# Reshaping an antibody against a RelE/StbE toxin

The target was an addiction module toxin of the RelE/StbE family, from the Terrabacteria group. The site lay in its N-terminal half, mostly on helices, with a neighboring strand and a little loop.

Target sequence: MKVVWNNRFKRAFKKLIKKNHELQNKITTVLILLSEDPFTPSLKSHKLTGNLSELWSCSVSYDCRIIFTFSQDKNSEESLIILVDIGSHDEVY

Starting antibody Fv: VH: QVQLQQSGAELARPGASVKLSCKASGYTFTEYAISWVKQRTGQGLEWIGENALPMDYTYHNEKFRGKATLTADKSSSTAYVQLSSLTSEDSAVYFCARAHFTGYLDYWGQGTLVTVSA VL: DVLMTQTPLSLPVSLGDQASISCRSSQSLQLAKGLHQLEWYLQKPGQSPKLLIYKGSKRASGVPDRFSGSGSGTDFTLKISRVEAEDLGVYYCFQSLHQPRTFGGGTKLEIK

This is the structural model for those sequences.
């Protein structure tokens, strides 16, 4: 699946890893897994409920999650994963 | 036809800086990363770092932090590496390579020879 | 840093022979079941490296089917079923899972 980076995700990512190179590796691993199969068991992907419609959450570490959604490119009909946000439970929910 | 065209050979003195360029064509520049790889004469390959253009982020090998600065100009589809405070240890061929964000380097530039001599 | 150890350092072969090159990593390169962040590159004399194999076993576009990659975890193998003259050069493995990304030391495939 093709991965698309929204600006909120990019800013949150840069802030999060600025001083933590170990987290950089974990995030990179999760992003690769999302592109291959977003339902890989270690990701613990689940759909968010309520007014967070069409948003999903997957695990990077104990207190670090990625918020994403599925979409489709109208021109190519290619399946997309749109990265929306990354951070702690309090920062992304 | 993906192409990465690198700038010409550099001859520099110790302590100077040089800036190497890698012009991309034949694909959407911002959809892929650009990695930089060092090869000293007769030796193996060393990954310097990567400008992850889709993320607007630069991954650094800590060995090269402060030595190599990776930048890009999206309007000209050109990636750069600037090498600072040159020593003889910096004499090498420097490659740029297009990287899928999952890590593999599928197209390579022709390399730029940097020679640092007193 | 993840250490990538290639054996042998030099591999003399006759044309038409099978060649086998080993790459061992100091940490697992397994991303998930059946997914490994390991690549193989060939650098022919006087040329830039060229991607042969990615994700442990997938052939890059235009790479002949006589090249195959296998292995898992920390142990990987590149095989060439019938060596041709155009296959000569230095083969590098590369791990793309752990930061910094690292190359193996190289294996020189040479005739005789």
């Amino acid at each position: 699946m093709k991965v698309v980076w929204n600006n909120r995700f990019k800013r949150a990512f840069k802030k999060l890893i600025k001083k933590n190179h170990e987290l950089q590796n974990k995030i990179t691993t999760v992003l690769i897994l999302l592109s291959e199969d977003p339902f890989t068991p270690s990701l613990k992907s689940h759909k968010l409920t309520g007014n967070l419609s069409e948003l999903w959450s997957c695990s990077v570490s104990y207190d670090c999650r990625i918020i994403f959604t599925f979409s489709q490119d109208k021109n190519s009909e290619e399946s997309l994963i749109i990265l929306v946000d990354i951070g702690s439970h309090d920062e992304v929910y | 036809q993906v192409q990465l065209q690198q700038s010409g050979a550099e001859l520099a003195r110790p302590g100077a800086s040089v800036k190497l360029s890698c012009k991309a064509s034949g694909y959407t520049f911002t959809e892929y990363a650009i990695s930089w790889v060092k090869q000293r004469t007769g030796q193996g390959l060393e990954w310097i770092g990567e400008n992850a253009l889709p993320m607007d982020y630069t991954y650094h090998n800590e060995k090269f932090r402060g030595k190599a600065t990776l930048t890009a100009d999206k309007s000209s589809s050109t990636a750069y590496v600037q090498l600072s405070s040159l020593t003889s240890e910096d004499s090498a061929v420097y490659f740029c390579a297009r990287a899928h964000f999952t890590g593999y380097l599928d197209y390579w530039g022709q390399g730029t020879l940097v020679t640092v001599s007193a | 840093d993840v250490l990538m150890t290639q054996t042998p350092l030099s591999l003399p072969v006759s044309l038409g022979d099978q060649a086998s090159i080993s790459c061992r990593s100091s940490q697992s390169l397994q991303l998930a079941k059946g997914l490994h962040q390991l690549e193989w590159y060939l650098q022919k004399p006087g040329q830039s490296p060229k991607l042969l194999i990615y994700k442990g076993s997938k052939r890059a576009s235009g790479v002949p089917d006589r090249f195959s990659g296998s292995g898992s975890g920390t142990d990987f193998t590149l095989k060439i079923s019938r060596v041709e003259a155009e296959d000569l050069g230095v083969y590098y493995c590369f791990q793309s899972l752990h930061q910094p990304r690292t190359f193996g030391g190289g294996t020189k495939l040479e005739i005789k």

All structures and binding changes described here were predicted by computation, not observed in an experiment. HC and LC mark the antibody's heavy and light chains, each numbered sequentially. Every variant was made from the running best and compared with it.

## HC Y59->F and LC L31->I

Consider HC Y59->F in CDR-H2 with LC L31->I in CDR-L1, which left predicted binding about the same. Without its hydroxyl, HC F59 lost a hydrogen bond to target T28 but still rested against target Q24. LC I31 covered target T29, I32 and L33, just as leucine had. The hydrogen bond may therefore have been worth little. The starting design remained the running best.

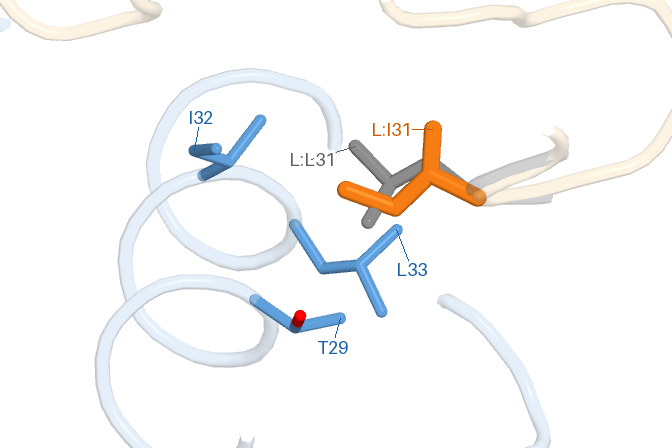
LC L31->I beside target T29, I32 and L33, with the old side chain in gray, the new one in orange and target residues in blue. Here and below, any dashes link polar atoms that lie close in one sampled model; the text counts only contacts that most of the models share.

## HC M55->E

HC M55->E in CDR-H2 is worth a look, because it impaired modelled binding. Methionine had lain against target W5 and F13, whereas glutamate reached only W5. Nearby, HC P54 lost target W5, HC Y59 lost its bond to target T28, and HC D56 switched its salt bridge from target K10 to K14. A charge probably sat poorly on this aromatic patch, and the substitution was dropped.

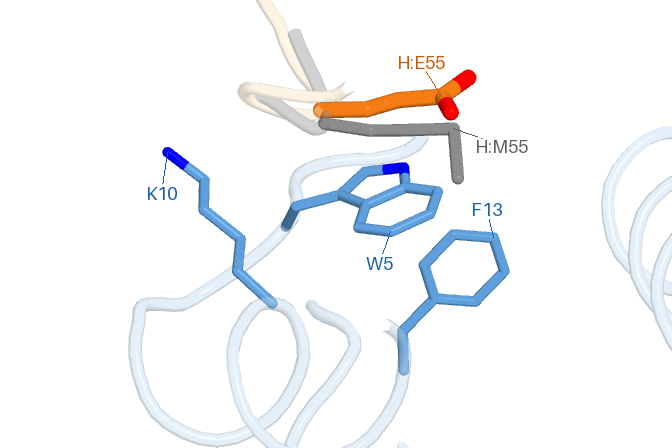
HC M55->E with target W5, K10 and F13.

## HC M55->L and LC K33->N

The predicted outcome of HC M55->L with LC K33->N was an improvement. Leucine kept target W5 and F13 and added F9, plausibly a snugger hydrophobic fit. In CDR-L1, where lysine had found no lasting partner, LC N33 joined LC A32 against target L33, taking over from LC L31. The HC Y59 bond to target T28 disappeared. Either substitution could have supplied the gain, and both entered the running best.

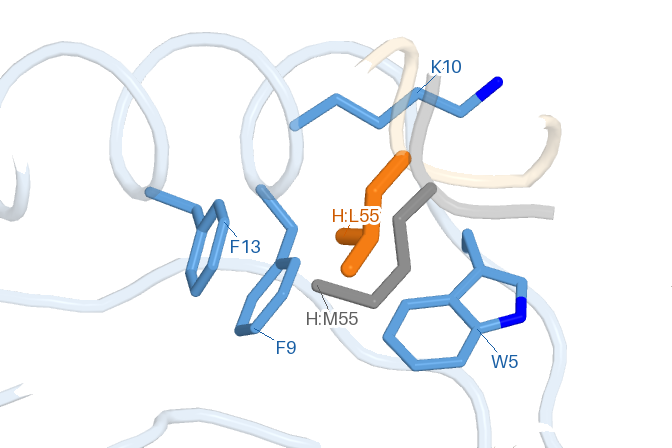
HC M55->L with target W5, F9, K10 and F13.

## HC E31->I and LC L35->F

Consider HC E31->I in CDR-H1 with LC L35->F in CDR-L1, which made predicted binding far worse. HC E31 had formed a salt bridge with target K2, and LC L35 had leaned on target E36. The variant could not be placed reliably on the target, so its contacts were unknown. The lost charge or the added bulk might have been responsible, and neither substitution was kept.

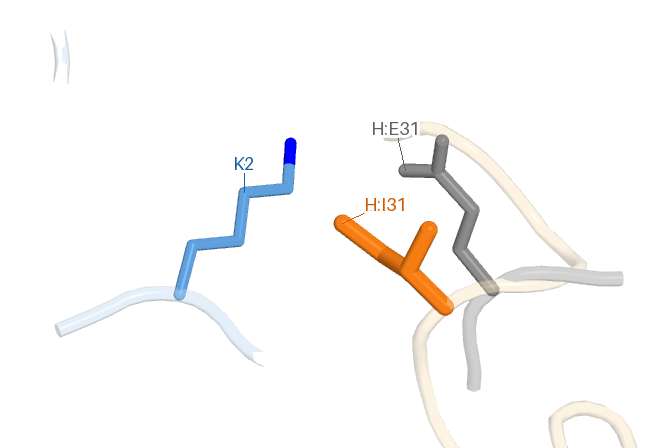
HC E31->I with target K2.

## LC Q99->F

LC Q99->F in CDR-L3 deserves a look, because it improved computed binding. Glutamine had offered a backbone hydrogen bond with target N25, while phenylalanine lay across target Q24, N25 and T28. Even polar residues have carbon surfaces, and the ring probably made use of them. This variant became the running best.

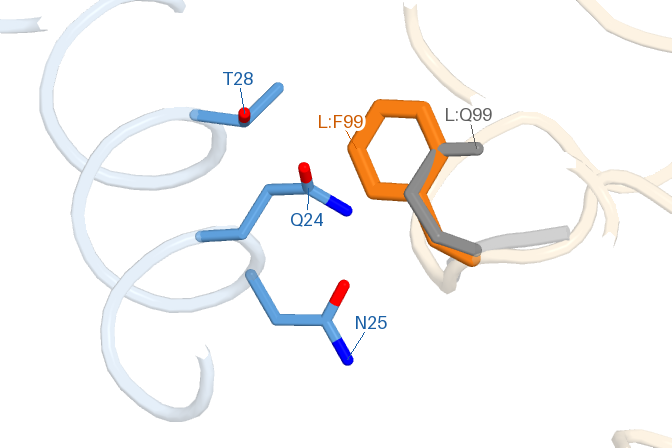
LC Q99->F with target Q24, N25 and T28.

## HC F101->W and LC L31->F

For HC F101->W in CDR-H3 with LC L31->F, the predicted outcome was a loss. Tryptophan retained target V3, W5, L31 and S35 and added I32, while LC F31 extended from target L33 to I32 and E36. However, LC A32 and N33 left target L33, and HC P54 lost its backbone hydrogen bond to target K10. The larger rings may have crowded their neighbors, and both were discarded.

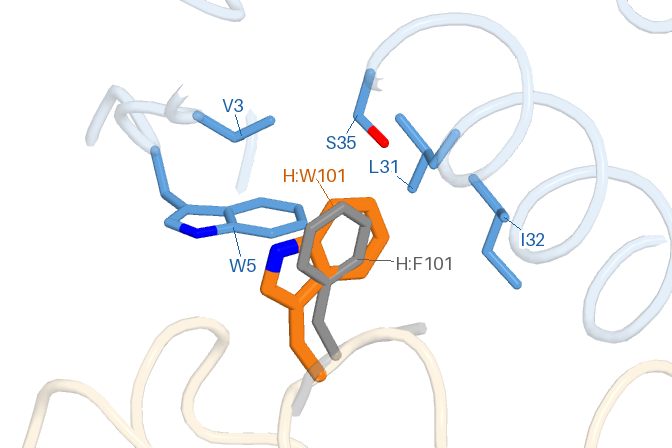
HC F101->W with target V3, W5, L31, I32 and S35.

## HC D56->Q

Take HC D56->Q in CDR-H2, which hardly moved predicted binding. In the running best, aspartate only grazed target K10 and K14. Glutamine made a backbone hydrogen bond with target K14, apparently an even trade, so aspartate stayed.

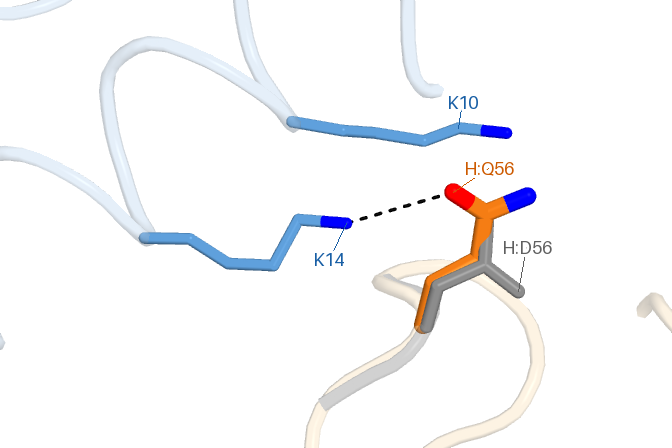
HC D56->Q with target K10 and K14.

## HC P54->L

HC P54->L in CDR-H2 is worth a look, because it sharply impaired modelled binding. Leucine preserved the contact with target W5 and the backbone bond to target K10, and also pressed against that lysine. HC L55 gained target K10 but lost F9, and HC Y57 lost target F13. Proline's rigidity may have held the loop against the aromatic patch. The running best kept it.

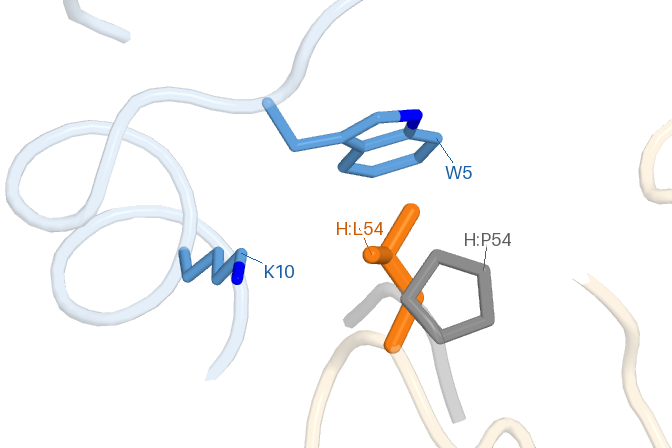
HC P54->L with target W5 and K10.

## HC Y59->H and LC N33->R

The outcome of HC Y59->H with LC N33->R was a large loss in predicted binding. Histidine stayed against target Q24 and added a hydrogen bond to it. Arginine gave up asparagine's contact with target L33 and found no stable replacement. LC A32 also lost target L33, and target T29 passed from LC L97 to LC L31. A disturbed CDR-L1 was a plausible cause, though histidine could not be cleared. Neither was carried forward.

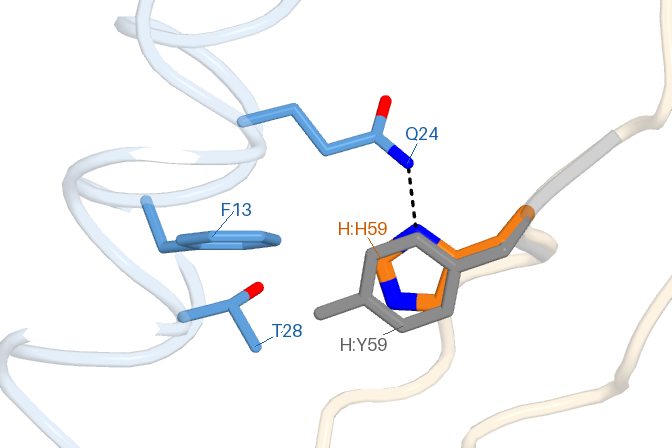
HC Y59->H with target F13, Q24 and T28.

## HC Y57->V and LC F99->N

Consider HC Y57->V in CDR-H2 with LC F99->N, which weakened computed binding. Valine still met target F13, K14 and I17 but lacked tyrosine's hydrogen bond to target Q24. Asparagine merely brushed target N25, where phenylalanine had spanned Q24, N25 and T28. Losing either ring could have hurt, despite a new salt bridge from HC D56 to target K14. The running best was unchanged.

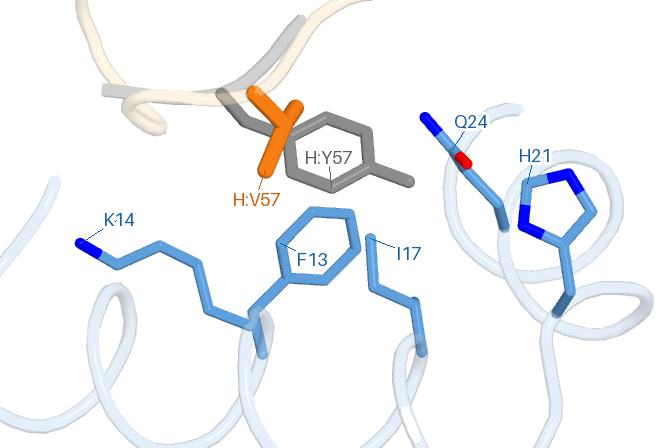
HC Y57->V with target F13, K14, I17, H21 and Q24.

## LC L35->M

LC L35->M merits a look, because it left expected binding about where it was. Both side chains rested on target E36, suggesting that either nonpolar chain could do the job. Contacts also shifted around HC Y57 and Y59, without evident benefit, and leucine was retained.

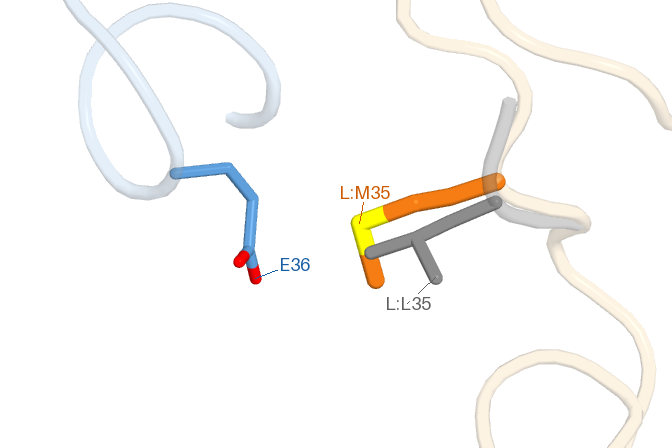
LC L35->M with target E36.

## HC A52->F and LC H98->I

The modelled outcome of HC A52->F in CDR-H2 with LC H98->I in CDR-L3 was better binding. Alanine had made no consistent contact, but phenylalanine reached target W5. Isoleucine settled against target N25, which histidine had only skimmed.

Around target K10, HC D56 gained a salt bridge, HC P54 lost its backbone bond, and framework residue HC K74 brought a like charge close. The added nonpolar contact probably outweighed such costs, though neither substitution was tested alone. Both joined the running best.

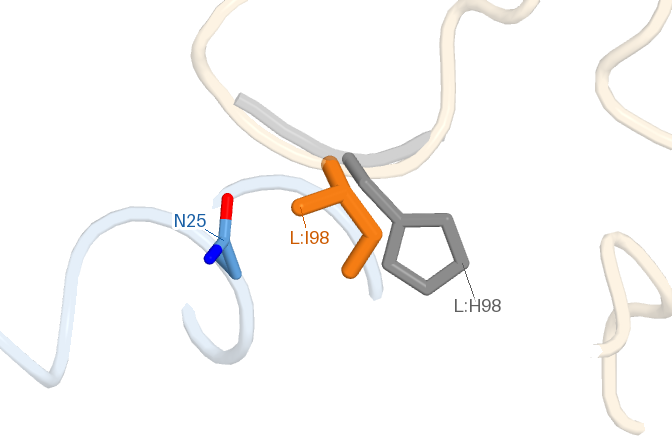
LC H98->I with target N25.

## LC F99->Q

Consider the reversal LC F99->Q, which worsened predicted binding. Glutamine kept the backbone bond with target N25 and added a hydrogen bond to target Q24, but lost the ring's contact with target T28. Covering this surface again seemed more valuable than polar bonding, and phenylalanine stayed.

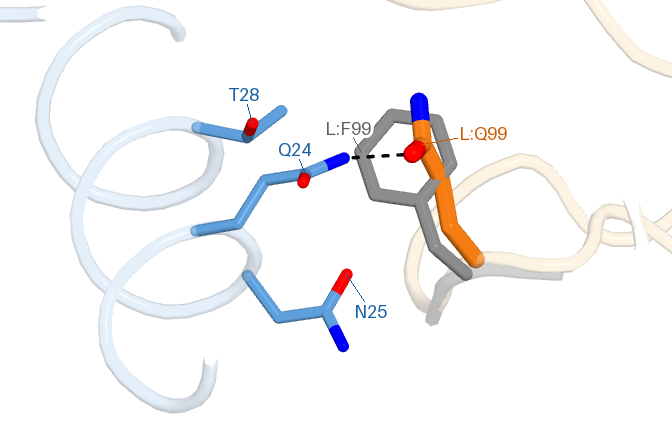
LC F99->Q with target Q24, N25 and T28.

## HC D56->Y and LC L97->T

HC D56->Y with LC L97->T is worth a look, because the pair reduced computed binding. Tyrosine still touched target K10 but could not form aspartate's salt bridge. In CDR-L3, threonine, like leucine, scarcely reached target N25 and T29, while LC F99 replaced LC I98 against N25. The missing salt bridge or that rearrangement may have been the cost. Both substitutions were dropped.

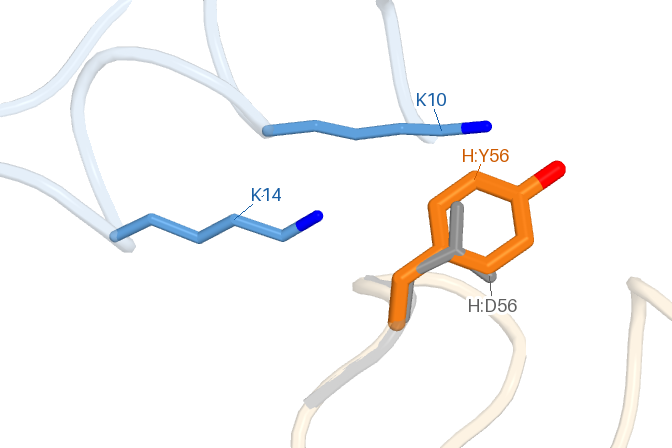
HC D56->Y with target K10 and K14.

## LC N33->D and LC L35->P

The predicted outcome of LC N33->D with LC L35->P was essentially no change. Aspartate left target L33 to touch target T40 and hydrogen-bond with S42. Proline sat against target E36, which leucine by then only grazed. LC L31 gained target T29 and I32 while LC A32 lost target L33, so gains and losses may have cancelled. The running best stood.

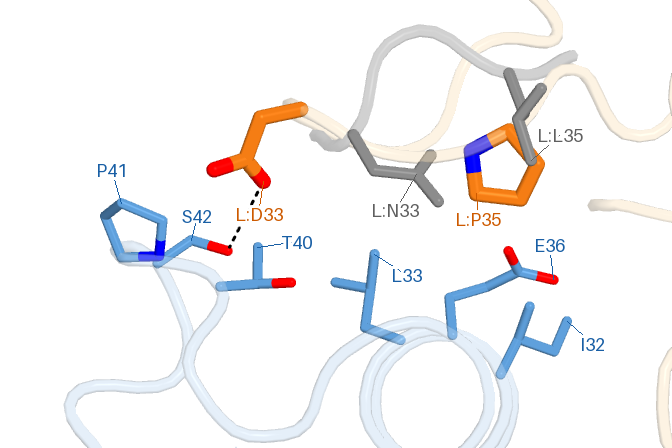
LC N33->D and LC L35->P with target I32, L33, E36, T40, P41 and S42.

## The final design

The best design overall carried HC A52->F, HC M55->L, LC K33->N, LC H98->I and LC Q99->F. It was predicted to bind far better than the start, with a confidently modelled interface.

Final sequence: VH: QVQLQQSGAELARPGASVKLSCKASGYTFTEYAISWVKQRTGQGLEWIGENFLPLDYTYHNEKFRGKATLTADKSSSTAYVQLSSLTSEDSAVYFCARAHFTGYLDYWGQGTLVTVSA VL: DVLMTQTPLSLPVSLGDQASISCRSSQSLQLANGLHQLEWYLQKPGQSPKLLIYKGSKRASGVPDRFSGSGSGTDFTLKISRVEAEDLGVYYCFQSLIFPRTFGGGTKLEIK

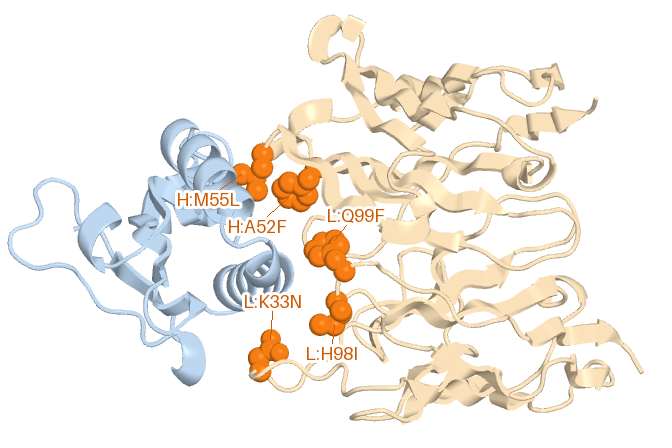
The final complex, with the target in pale blue, the antibody in pale orange and side chains that differ from the start as orange spheres.

## What this target wants

The predictions favored nonpolar cover for target W5, F9 and F13, supplied by HC F52, P54, L55 and Y57, with HC F101 against target V3, W5, L31 and S35. On the light chain, the clearest preference was an aromatic ring at LC 99, over target T28, where phenylalanine beat glutamine in both directions. Hydrophobic HC F52, HC L55 and LC I98, and compact LC N33 beside target L33, were each favored only as part of a pair.

Salt bridges completed the modelled interface: HC E31 to target K2, HC D56 to target K10, and LC K55 to target E36. Glutamine was tolerated at HC 56 in an earlier design, and LC 35 accepted methionine.

The predictions argued most directly against a negative charge at HC 55 and against replacing HC P54 with leucine. Paired variants also warned against enlarging HC 101 and LC 31, shrinking HC 57 and LC 99, or combining HC E31->I with LC L35->F, HC Y59->H with LC N33->R, or HC D56->Y with LC L97->T. Overall, they favored well-fitted nonpolar contact over extra hydrogen bonds or bulk alone.